# Fitting antibody loops to a mixed surface on a bacterial ABM domain

Exposed leucines and methionines give an antibody something to bury, but when they lie among charged side chains and open backbone, the loops must cover the nonpolar surface without stranding the polar groups. That was the problem posed by this site on a bacterial ABM domain-containing protein.

Target sequence: MVTHLHVGFKIKNYEQWKQGYDASAKLRKASGEISFQVFRNVDDPNTVTVLSAQKSAEKVQAFLDSPDLKARMKAAGIIEMGRMLIMEQMDSGTH

Starting antibody Fv: VH: QVQLVQSGAEVKKPGASVKVSCETSGYSFLVRPISWVRQAPGHGLEWMGWILAVLDTTNYAQKLQGRVTMTTDTSTSTAYMELRSLRSDDTAVYYCARGGYNFEPAKYWGQGTLVTVSS VL: DIQMTQSPSSVSASVGDRVTITCRASQGISNYLAWFQHKPGKAPKLLIYAASSLQSGVPSRFSGSGSGTDFTLTISSLQPEDFATYYCQQTYTRRFTFGQGTRLEIK

Predicted starting complex, target first:
Amino acid sequence: MVTHLHVGFKIKNYEQWKQGYDASAKLRKASGEISFQVFRNVDDPNTVTVLSAQKSAEKVQAFLDSPDLKARMKAAGIIEMGRMLIMEQMDSGTH
Amino acid sequence: QVQLVQSGAEVKKPGASVKVSCETSGYSFLVRPISWVRQAPGHGLEWMGWILAVLDTTNYAQKLQGRVTMTTDTSTSTAYMELRSLRSDDTAVYYCARGGYNFEPAKYWGQGTLVTVSS
Amino acid sequence: DIQMTQSPSSVSASVGDRVTITCRASQGISNYLAWFQHKPGKAPKLLIYAASSLQSGVPSRFSGSGSGTDFTLTISSLQPEDFATYYCQQTYTRRFTFGQGTRLEIK
Repeated sequence: MVTHLHVGFKIKNYEQWKQGYDASAKLRKASGEISFQVFRNVDDPNTVTVLSAQKSAEKVQAFLDSPDLKARMKAAGIIEMGRMLIMEQMDSGTH
Repeated sequence: QVQLVQSGAEVKKPGASVKVSCETSGYSFLVRPISWVRQAPGHGLEWMGWILAVLDTTNYAQKLQGRVTMTTDTSTSTAYMELRSLRSDDTAVYYCARGGYNFEPAKYWGQGTLVTVSS
Repeated sequence: DIQMTQSPSSVSASVGDRVTITCRASQGISNYLAWFQHKPGKAPKLLIYAASSLQSGVPSRFSGSGSGTDFTLTISSLQPEDFATYYCQQTYTRRFTFGQGTRLEIK
């Protein structure tokens, strides 16, 4: 079952964070990430939000348990982690 | 499955410091905060703070700012709480606890550590 | 910080009674409210999370309700093992707070 993950970060620098995020793309795909969207807060550009679609909540938990996660997050310049939301998509569309 | 094992009881004099350890088992040490909660005799539960190991970020109760330090050792999955400048009203049972993801309530609790502060 | 006020401070009840405990937050906390049971000599036990969700392994006689600022824990038919002190806790902000507790005593 597809699961959607919402997570926010406070970061030191967007370019530093984005380099780390892009470098993890293969690992995220292997862990079941189907798609991702990255947002920057327009009033605070060092606050980012990631929305991702995941194959399963179980695989997301395995990724978060990875022993190298701390080093990757520090290297990406993440200062704070916000509330993590695991969500069910109820609708989508375009106009 | 998930266990939290705390260090043993301590007797301290006013003005000393105490450091309580909390060894956890299982995965997810990094992204699940460890909270510390105490209960003084005749009083209710008091939340002291939490630490998120993946970022080394801490949040402390306002009345304890400047007196408390929470740390972790990720190689041993152990959390530590140090309380300095002890007073007699710091006599309490101290618990560590682990919840789910960030901002979720604690599900798993240590057995408690009695800290007695007396002259 | 958010203050959590419980009512009543204590309640005397008999086995089989229905017991209701309330918790009021000093500001809106959505549904980020948990209920704990605490017995002397034991660690606190999580009963309810997200205001109304029953923690695994907790008997169905326990239920929670409310959102925003006003919350209720209900025990539908009190059992001998339910005599304890009950605490609400908010986890809406980064600095969590407990209510002062409600002591449930045998009548």

All structures and binding effects here came from computation and should not be taken as measurements. Antibody residues are marked HC (heavy chain) or LC (light chain), unmarked residues belong to the target, and numbering is sequential along each chain.

At the start, CDR-H1 and CDR-H2 lay against the helical stretch from Leu64 to Lys74, with CDR-H2 reaching on to Met81. CDR-H3 and the light chain covered the segment from Glu80 to Ile86. A script chose the swaps, applying each set to the best design so far.

## Round 1

HC Arg32→Lys + HC Asn102→Ala left predicted affinity about level, and neither swap was kept. The lysine only brushed Gln61, as the arginine had. Alanine gave up the asparagine's hydrogen bond to the Met81 backbone, suggesting that this bond contributed little in the starting design.

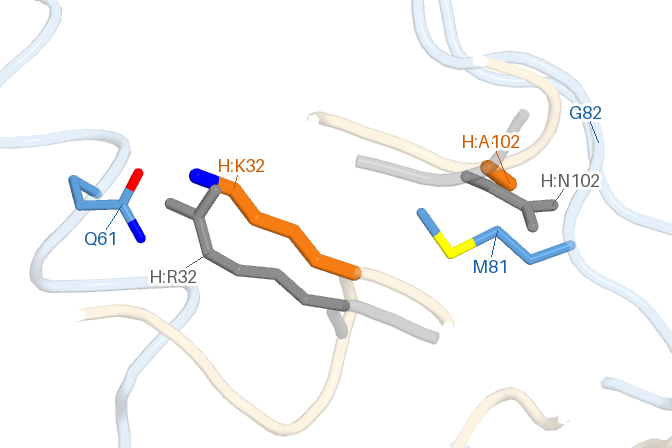
HC Arg32→Lys + HC Asn102→Ala near Gln61, Met81 and Gly82, with old side chains gray, new ones orange and target residues blue. Dashes in these pictures mark polar contacts in a single prediction; the text counts only contacts that most of the models share.

## Round 2

With HC Ser28→Gly + HC Phe103→Tyr, predicted affinity rose, and both were carried forward. HC Gly28 made a backbone hydrogen bond to Asp65, which the serine had only grazed; glycine's flexibility may have let CDR-H1 approach. In CDR-H3, the tyrosine merely skimmed Arg83, where phenylalanine had rested on Gly82 and Arg83. HC Glu104 gained a salt bridge to Arg83, while HC Tyr101 left Leu64, Met84 and Ile86. Neither swap could be credited alone.

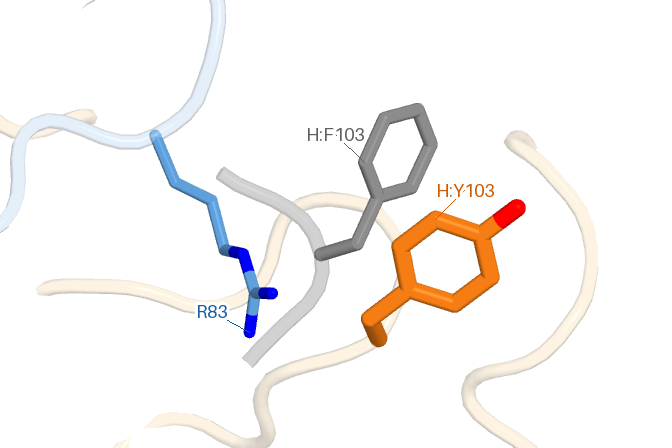
HC Phe103→Tyr beside Arg83, with the old binder laid onto the new pose.

## Round 3

HC Pro33→Gln raised predicted affinity and was kept. Neither residue touched the target consistently, so the effect was probably indirect, perhaps through release of proline's backbone constraint. HC Tyr101 returned to Met84 and Ile86, and HC Asn102 bonded to the Met81 backbone, while HC Glu104 lost Arg83.

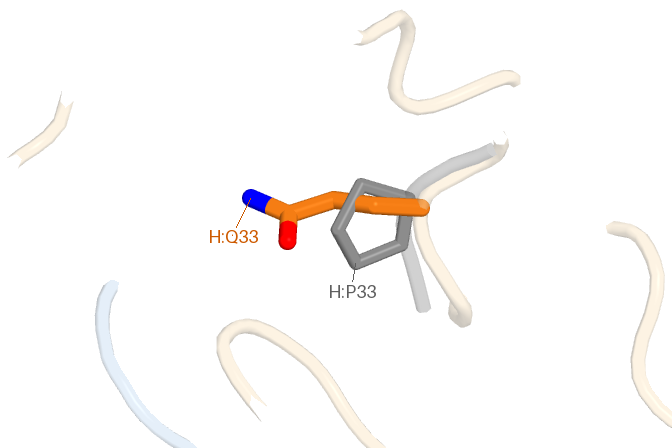
HC Pro33→Gln, with no target residue close enough to be drawn.

## Round 4

Predicted affinity fell with HC Ala53→Gly + LC Tyr32→Phe, and the pair was dropped. The backbone bond from HC 53 to Lys70 survived, as did the packing of LC 32 against Arg83, so the contacts did not explain the loss.

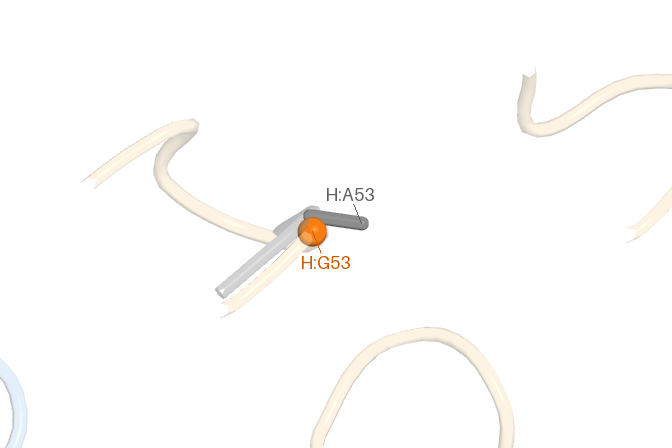
HC Ala53→Gly, with no target residue within drawing range.

## Round 5

HC Leu55→Asn + HC Asp56→Gln sent predicted affinity sharply down and was discarded. No reliable pose emerged for this variant. Previously, the leucine had nestled among Met73, Ile78, Glu80 and Met81, and the aspartate had paired with Lys70 and Lys74. Neutral amides would plausibly replace neither the hydrophobic burial nor the charge.

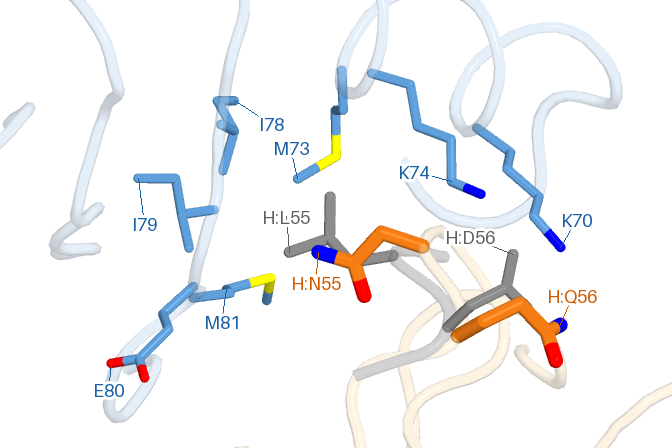
HC Leu55→Asn + HC Asp56→Gln laid onto the earlier design's pose, near Lys70, Met73, Lys74, Ile78 and Met81.

## Round 6

HC Leu55→Met + LC Tyr92→Arg lowered predicted affinity and was not kept. Methionine held Met73 and Ile78 but reached Ile79 instead of Glu80 and Met81, and HC Asp56 lost Lys74. In CDR-L3, the backbone bond from LC 92 to Arg83 disappeared. A poorer hydrophobic fit or a positive charge near Arg83 could have been responsible.

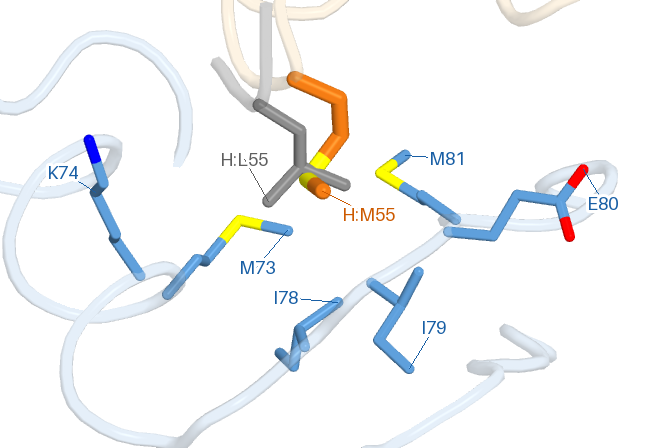
HC Leu55→Met among Met73, Ile78, Ile79, Glu80 and Met81.

## Round 7

After HC Leu30→Val + HC Leu52→Tyr, predicted affinity fell steeply, and both were set aside. The shorter valine lost leucine's contact with Leu69. Tyrosine at HC 52 still lay against Met81, and a new hydrogen bond from HC Tyr103 to Glu80 evidently did not compensate.

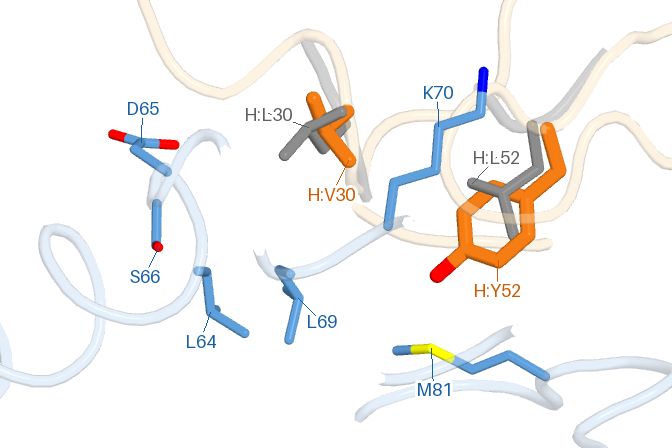
HC Leu30→Val + HC Leu52→Tyr near Leu64, Leu69, Lys70 and Met81.

## Round 8

HC Val54→Ile reduced predicted affinity, so valine stayed. Both residues sat against Leu69, Lys70 and Met73. With the partners unchanged, the cause was uncertain, though the extra carbon may have crowded a snug site.

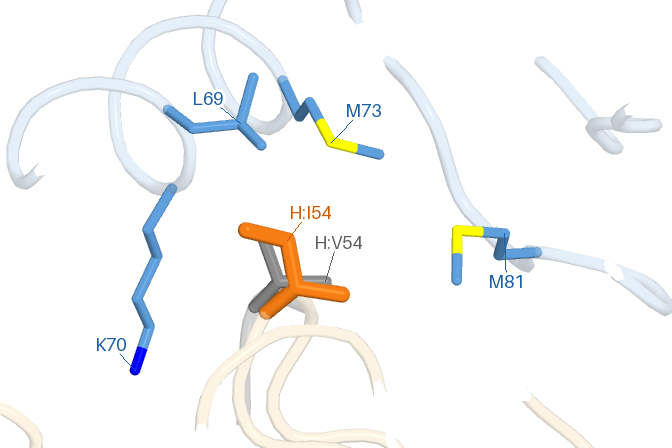
HC Val54→Ile against Leu69, Lys70, Met73 and Met81.

## Round 9

For HC Leu30→Phe + HC Tyr103→Leu, predicted affinity declined, and the best design so far stood. The phenyl ring lay on Asp65 instead of Leu69, exchanging a nonpolar partner for a charged one. HC Leu103 kept tyrosine's contact with Arg83 and added a backbone bond there, but lost Gly82. LC Arg94 also gained a bond to the Met81 backbone. Either swap may have carried the cost.

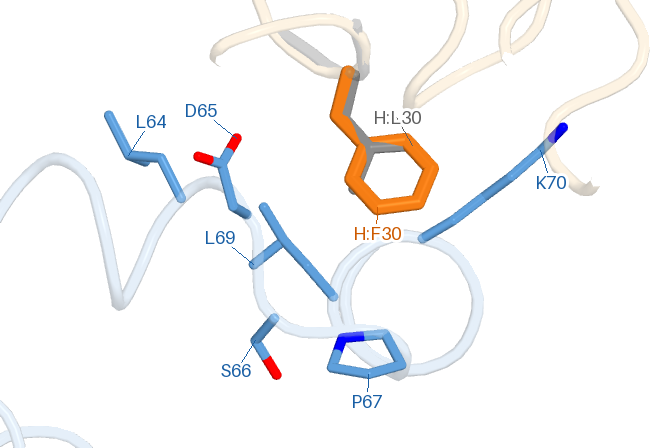
HC Leu30→Phe beside Leu64, Asp65, Leu69 and Lys70.

## Round 10

HC Gly28→Asn + HC Arg32→Leu caused a large fall in predicted affinity and was rejected. Asparagine kept the backbone bond to Asp65 and added bonds to that residue and the Gln61 backbone. HC Leu32 lost arginine's light touch on Gln61, and HC Leu52 came off Met81. Added hydrogen bonds were not enough, perhaps because the loop's shape had suffered.

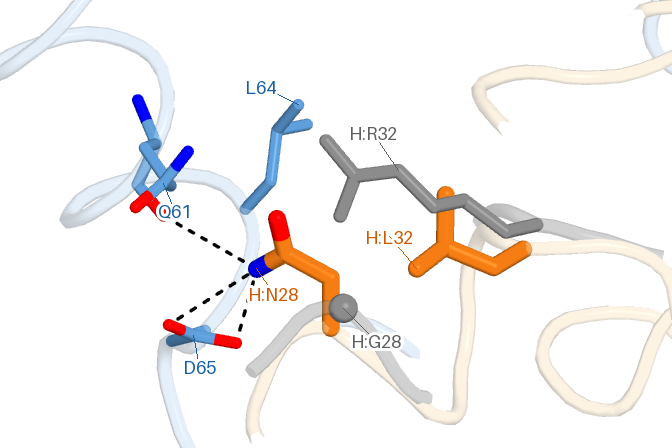
HC Gly28→Asn + HC Arg32→Leu near Gln61, Leu64 and Asp65.

## Round 11

HC Leu30→Val on its own cut predicted affinity heavily, and leucine was retained. Valine again missed Leu69 and only grazed Lys70. This swap was therefore sufficient for a loss like that in round 7. Since phenylalanine had also missed Leu69, the position seemed to need leucine's particular reach and shape.

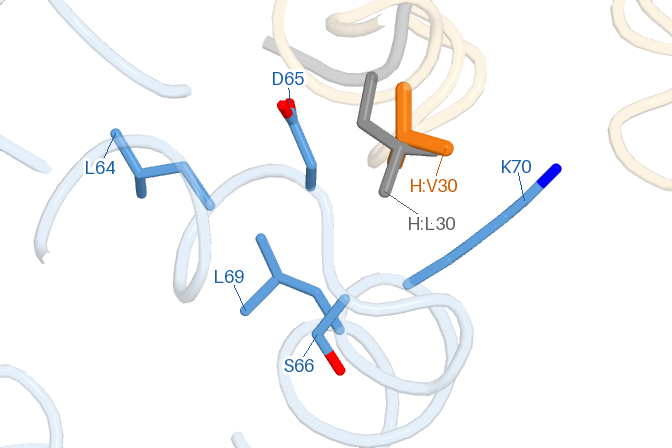
HC Leu30→Val facing Leu64, Asp65, Leu69 and Lys70.

## Round 12

Predicted affinity rose with HC Gly100→Glu + HC Tyr101→Leu, which became the best design so far. HC 100 made no lasting contact before or after, and leucine kept Ile86 while giving up tyrosine's contact with Met84. HC Asn102 moved its hydrogen bond from the backbone of Met81 to that of Met84 and settled against Arg83, while HC Leu30 gained Asp65. HC Leu52 lost Met81, and LC Tyr92 lost its bond to Arg83. The pair may have reseated CDR-H3 along this segment.

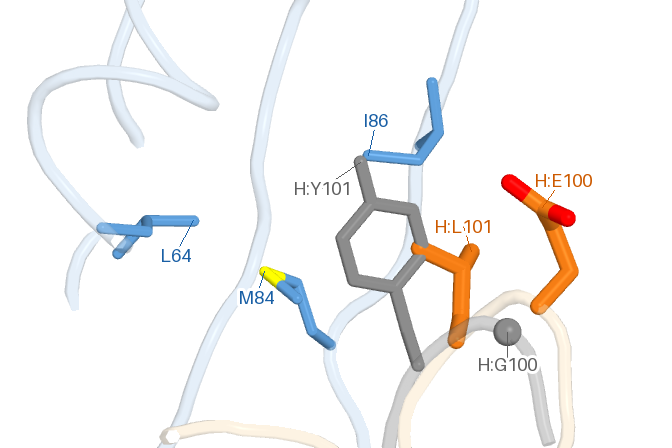
HC Gly100→Glu + HC Tyr101→Leu near Leu64, Met84 and Ile86.

## Round 13

HC Arg32→Leu + HC Ala53→Leu brought predicted affinity down and was dropped. HC Arg32 had by now formed a hydrogen bond to Gln61, which a leucine side chain could not make. HC Tyr27 also lost Gln61, and HC Gly28 and HC Leu30 lost Asp65, suggesting that CDR-H1 had loosened. HC 53 kept its backbone bond to Lys70, and HC Leu101 gained Met84.

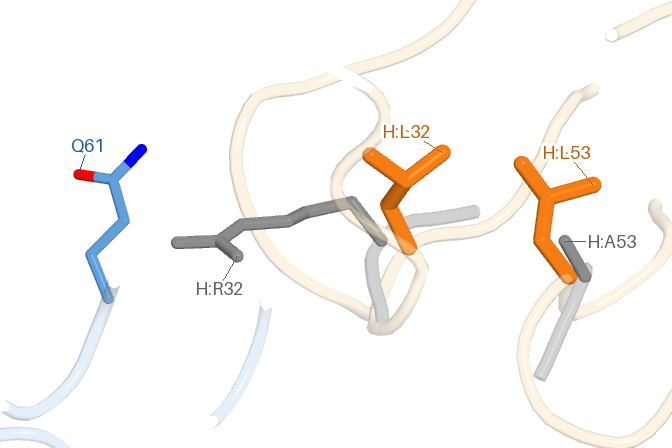
HC Arg32→Leu + HC Ala53→Leu, shown with Gln61.

## Round 14

LC Tyr32→Arg + LC Arg94→Gly made little difference to predicted affinity and was not adopted. The new arginine lay against Arg83 as tyrosine had, despite their like charges. Glycine removed the salt bridge to Glu80, and HC Leu30 slipped off Asp65. These contacts appeared to matter little, possibly because exposed charges are well screened by water.

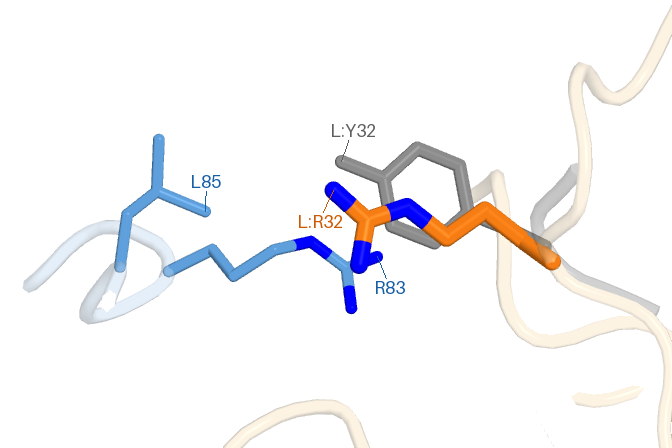
LC Tyr32→Arg next to Arg83 and Leu85.

## Round 15

With LC Tyr32→Asp + LC Arg94→Lys, predicted affinity held steady, so the design stayed unchanged. Aspartate replaced ring packing with a salt bridge to Arg83, lysine preserved the bridge to Glu80, and HC Leu30 again left Asp65. Opposite charges at LC 32 had now given similar results, arguing against a strong electrostatic preference.

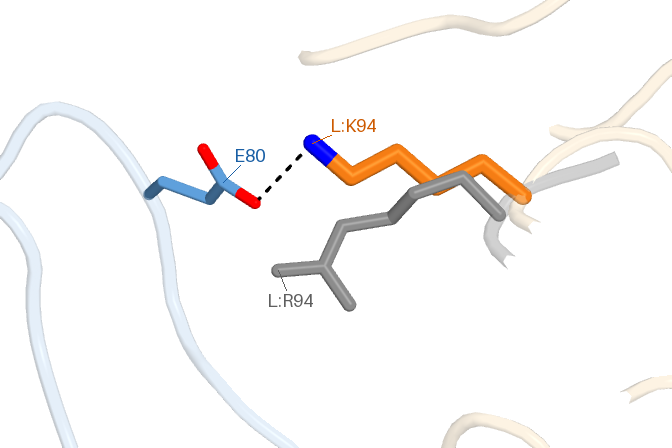
LC Arg94→Lys beside Glu80.

## Round 16

HC Tyr27→Arg left predicted affinity essentially unchanged, and tyrosine remained. Arginine kept the contact with Gln61 and added a salt bridge to Asp65. The cost of desolvating both charges may have cancelled the attraction.

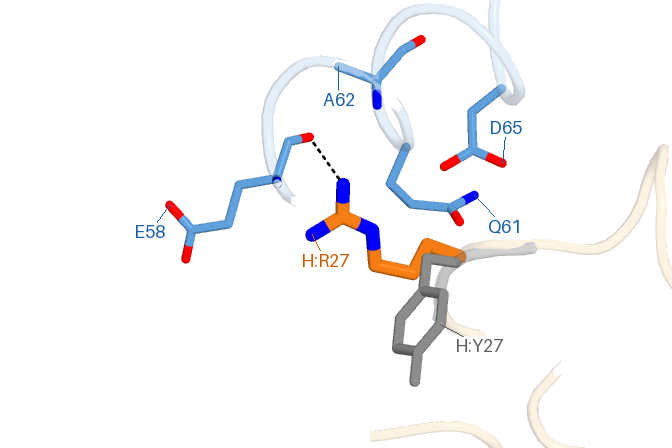
HC Tyr27→Arg near Glu58, Gln61, Ala62 and Asp65.

## Round 17

Predicted affinity dropped with HC Leu55→Ser + HC Asp56→Glu, and neither was kept. Serine abandoned leucine's contacts with Met73, Ile78, Glu80 and Met81, only skimming Ile79. Glutamate preserved the salt bridge to Lys70 and lay along that residue, but HC Ala53 lost its backbone bond there. With the charge retained, lost hydrophobic burial was the likelier cause.

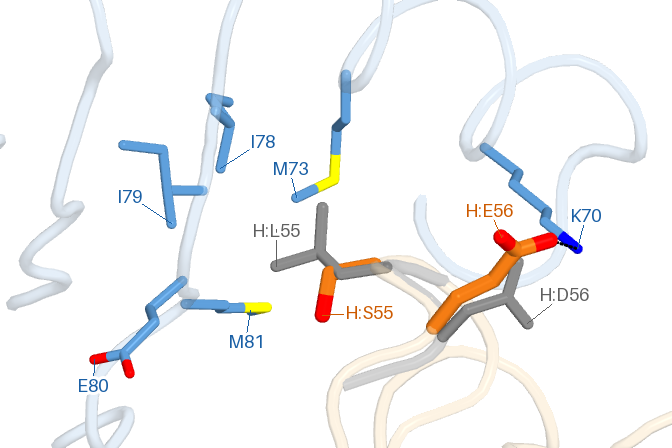
HC Leu55→Ser + HC Asp56→Glu near Lys70, Met73, Ile78, Ile79 and Met81.

## Round 18

HC Gly28→Ser + LC Tyr32→Gly lowered predicted affinity and was discarded. Serine kept the backbone bond to Asp65 and bonded to Gln61, while HC Arg32 lost Gln61 and HC Leu30 lost Asp65. LC Gly32 and HC Asn102 both lost contact with Arg83, although HC Glu104 formed a salt bridge to it. Either a disturbed CDR-H1 or poorer cover of Arg83 could explain the fall.

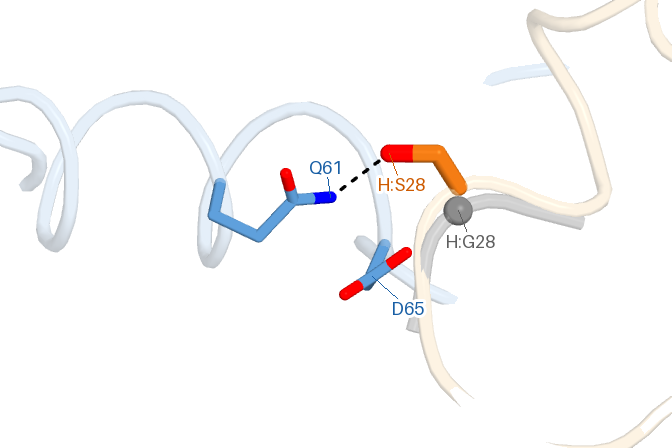
HC Gly28→Ser beside Gln61 and Asp65.

## The best design and what the target wants

The best design overall came from round 12 and carried HC Ser28→Gly + HC Pro33→Gln + HC Gly100→Glu + HC Tyr101→Leu + HC Phe103→Tyr. Its predicted affinity was far above that of the start, with a confidently modelled interface.

Final sequence: VH: QVQLVQSGAEVKKPGASVKVSCETSGYGFLVRQISWVRQAPGHGLEWMGWILAVLDTTNYAQKLQGRVTMTTDTSTSTAYMELRSLRSDDTAVYYCARGELNYEPAKYWGQGTLVTVSS VL: DIQMTQSPSSVSASVGDRVTITCRASQGISNYLAWFQHKPGKAPKLLIYAASSLQSGVPSRFSGSGSGTDFTLTISSLQPEDFATYYCQQTYTRRFTFGQGTRLEIK

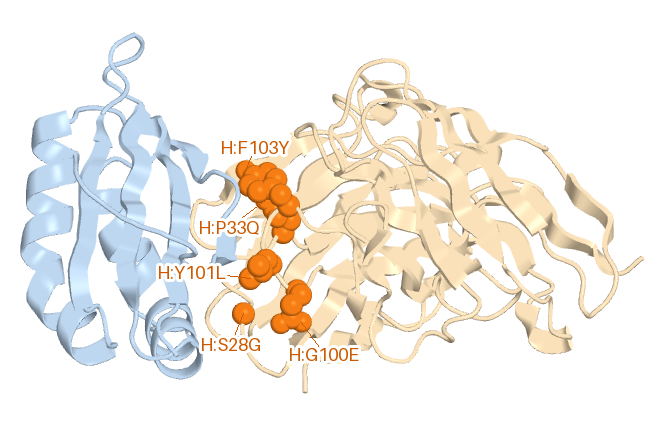
The whole final complex, with the target pale blue, the binder pale orange and side chains that differ from the start as orange spheres.

The predictions favored closely fitted aliphatic side chains on the nonpolar surface: HC Leu30 reaching Leu69, HC Val54 against Leu69, Lys70 and Met73, and HC Leu55 among Met73, Ile78 and Met81. Single swaps supported the first two, whereas HC Leu55 was only changed in pairs.

Around this core, the favored design had glycine at HC 28 for a backbone bond to Asp65, arginine at HC 32 toward Gln61, alanine at HC 53, and an acid at HC 56 facing Lys70. In CDR-H3, HC Leu101 covered Ile86, while HC Asn102 and HC Tyr103 hydrogen-bonded to the backbone from Met81 to Met84. HC Gln33, and possibly HC Glu100, seemed to help indirectly.

The predictions argued against shortening HC Leu30, enlarging HC Val54, making HC 55 polar or placing leucine at HC 32. HC 27, LC 32 and LC 94 accepted several substitutions, but extra salt bridges at these margins brought no predicted gain.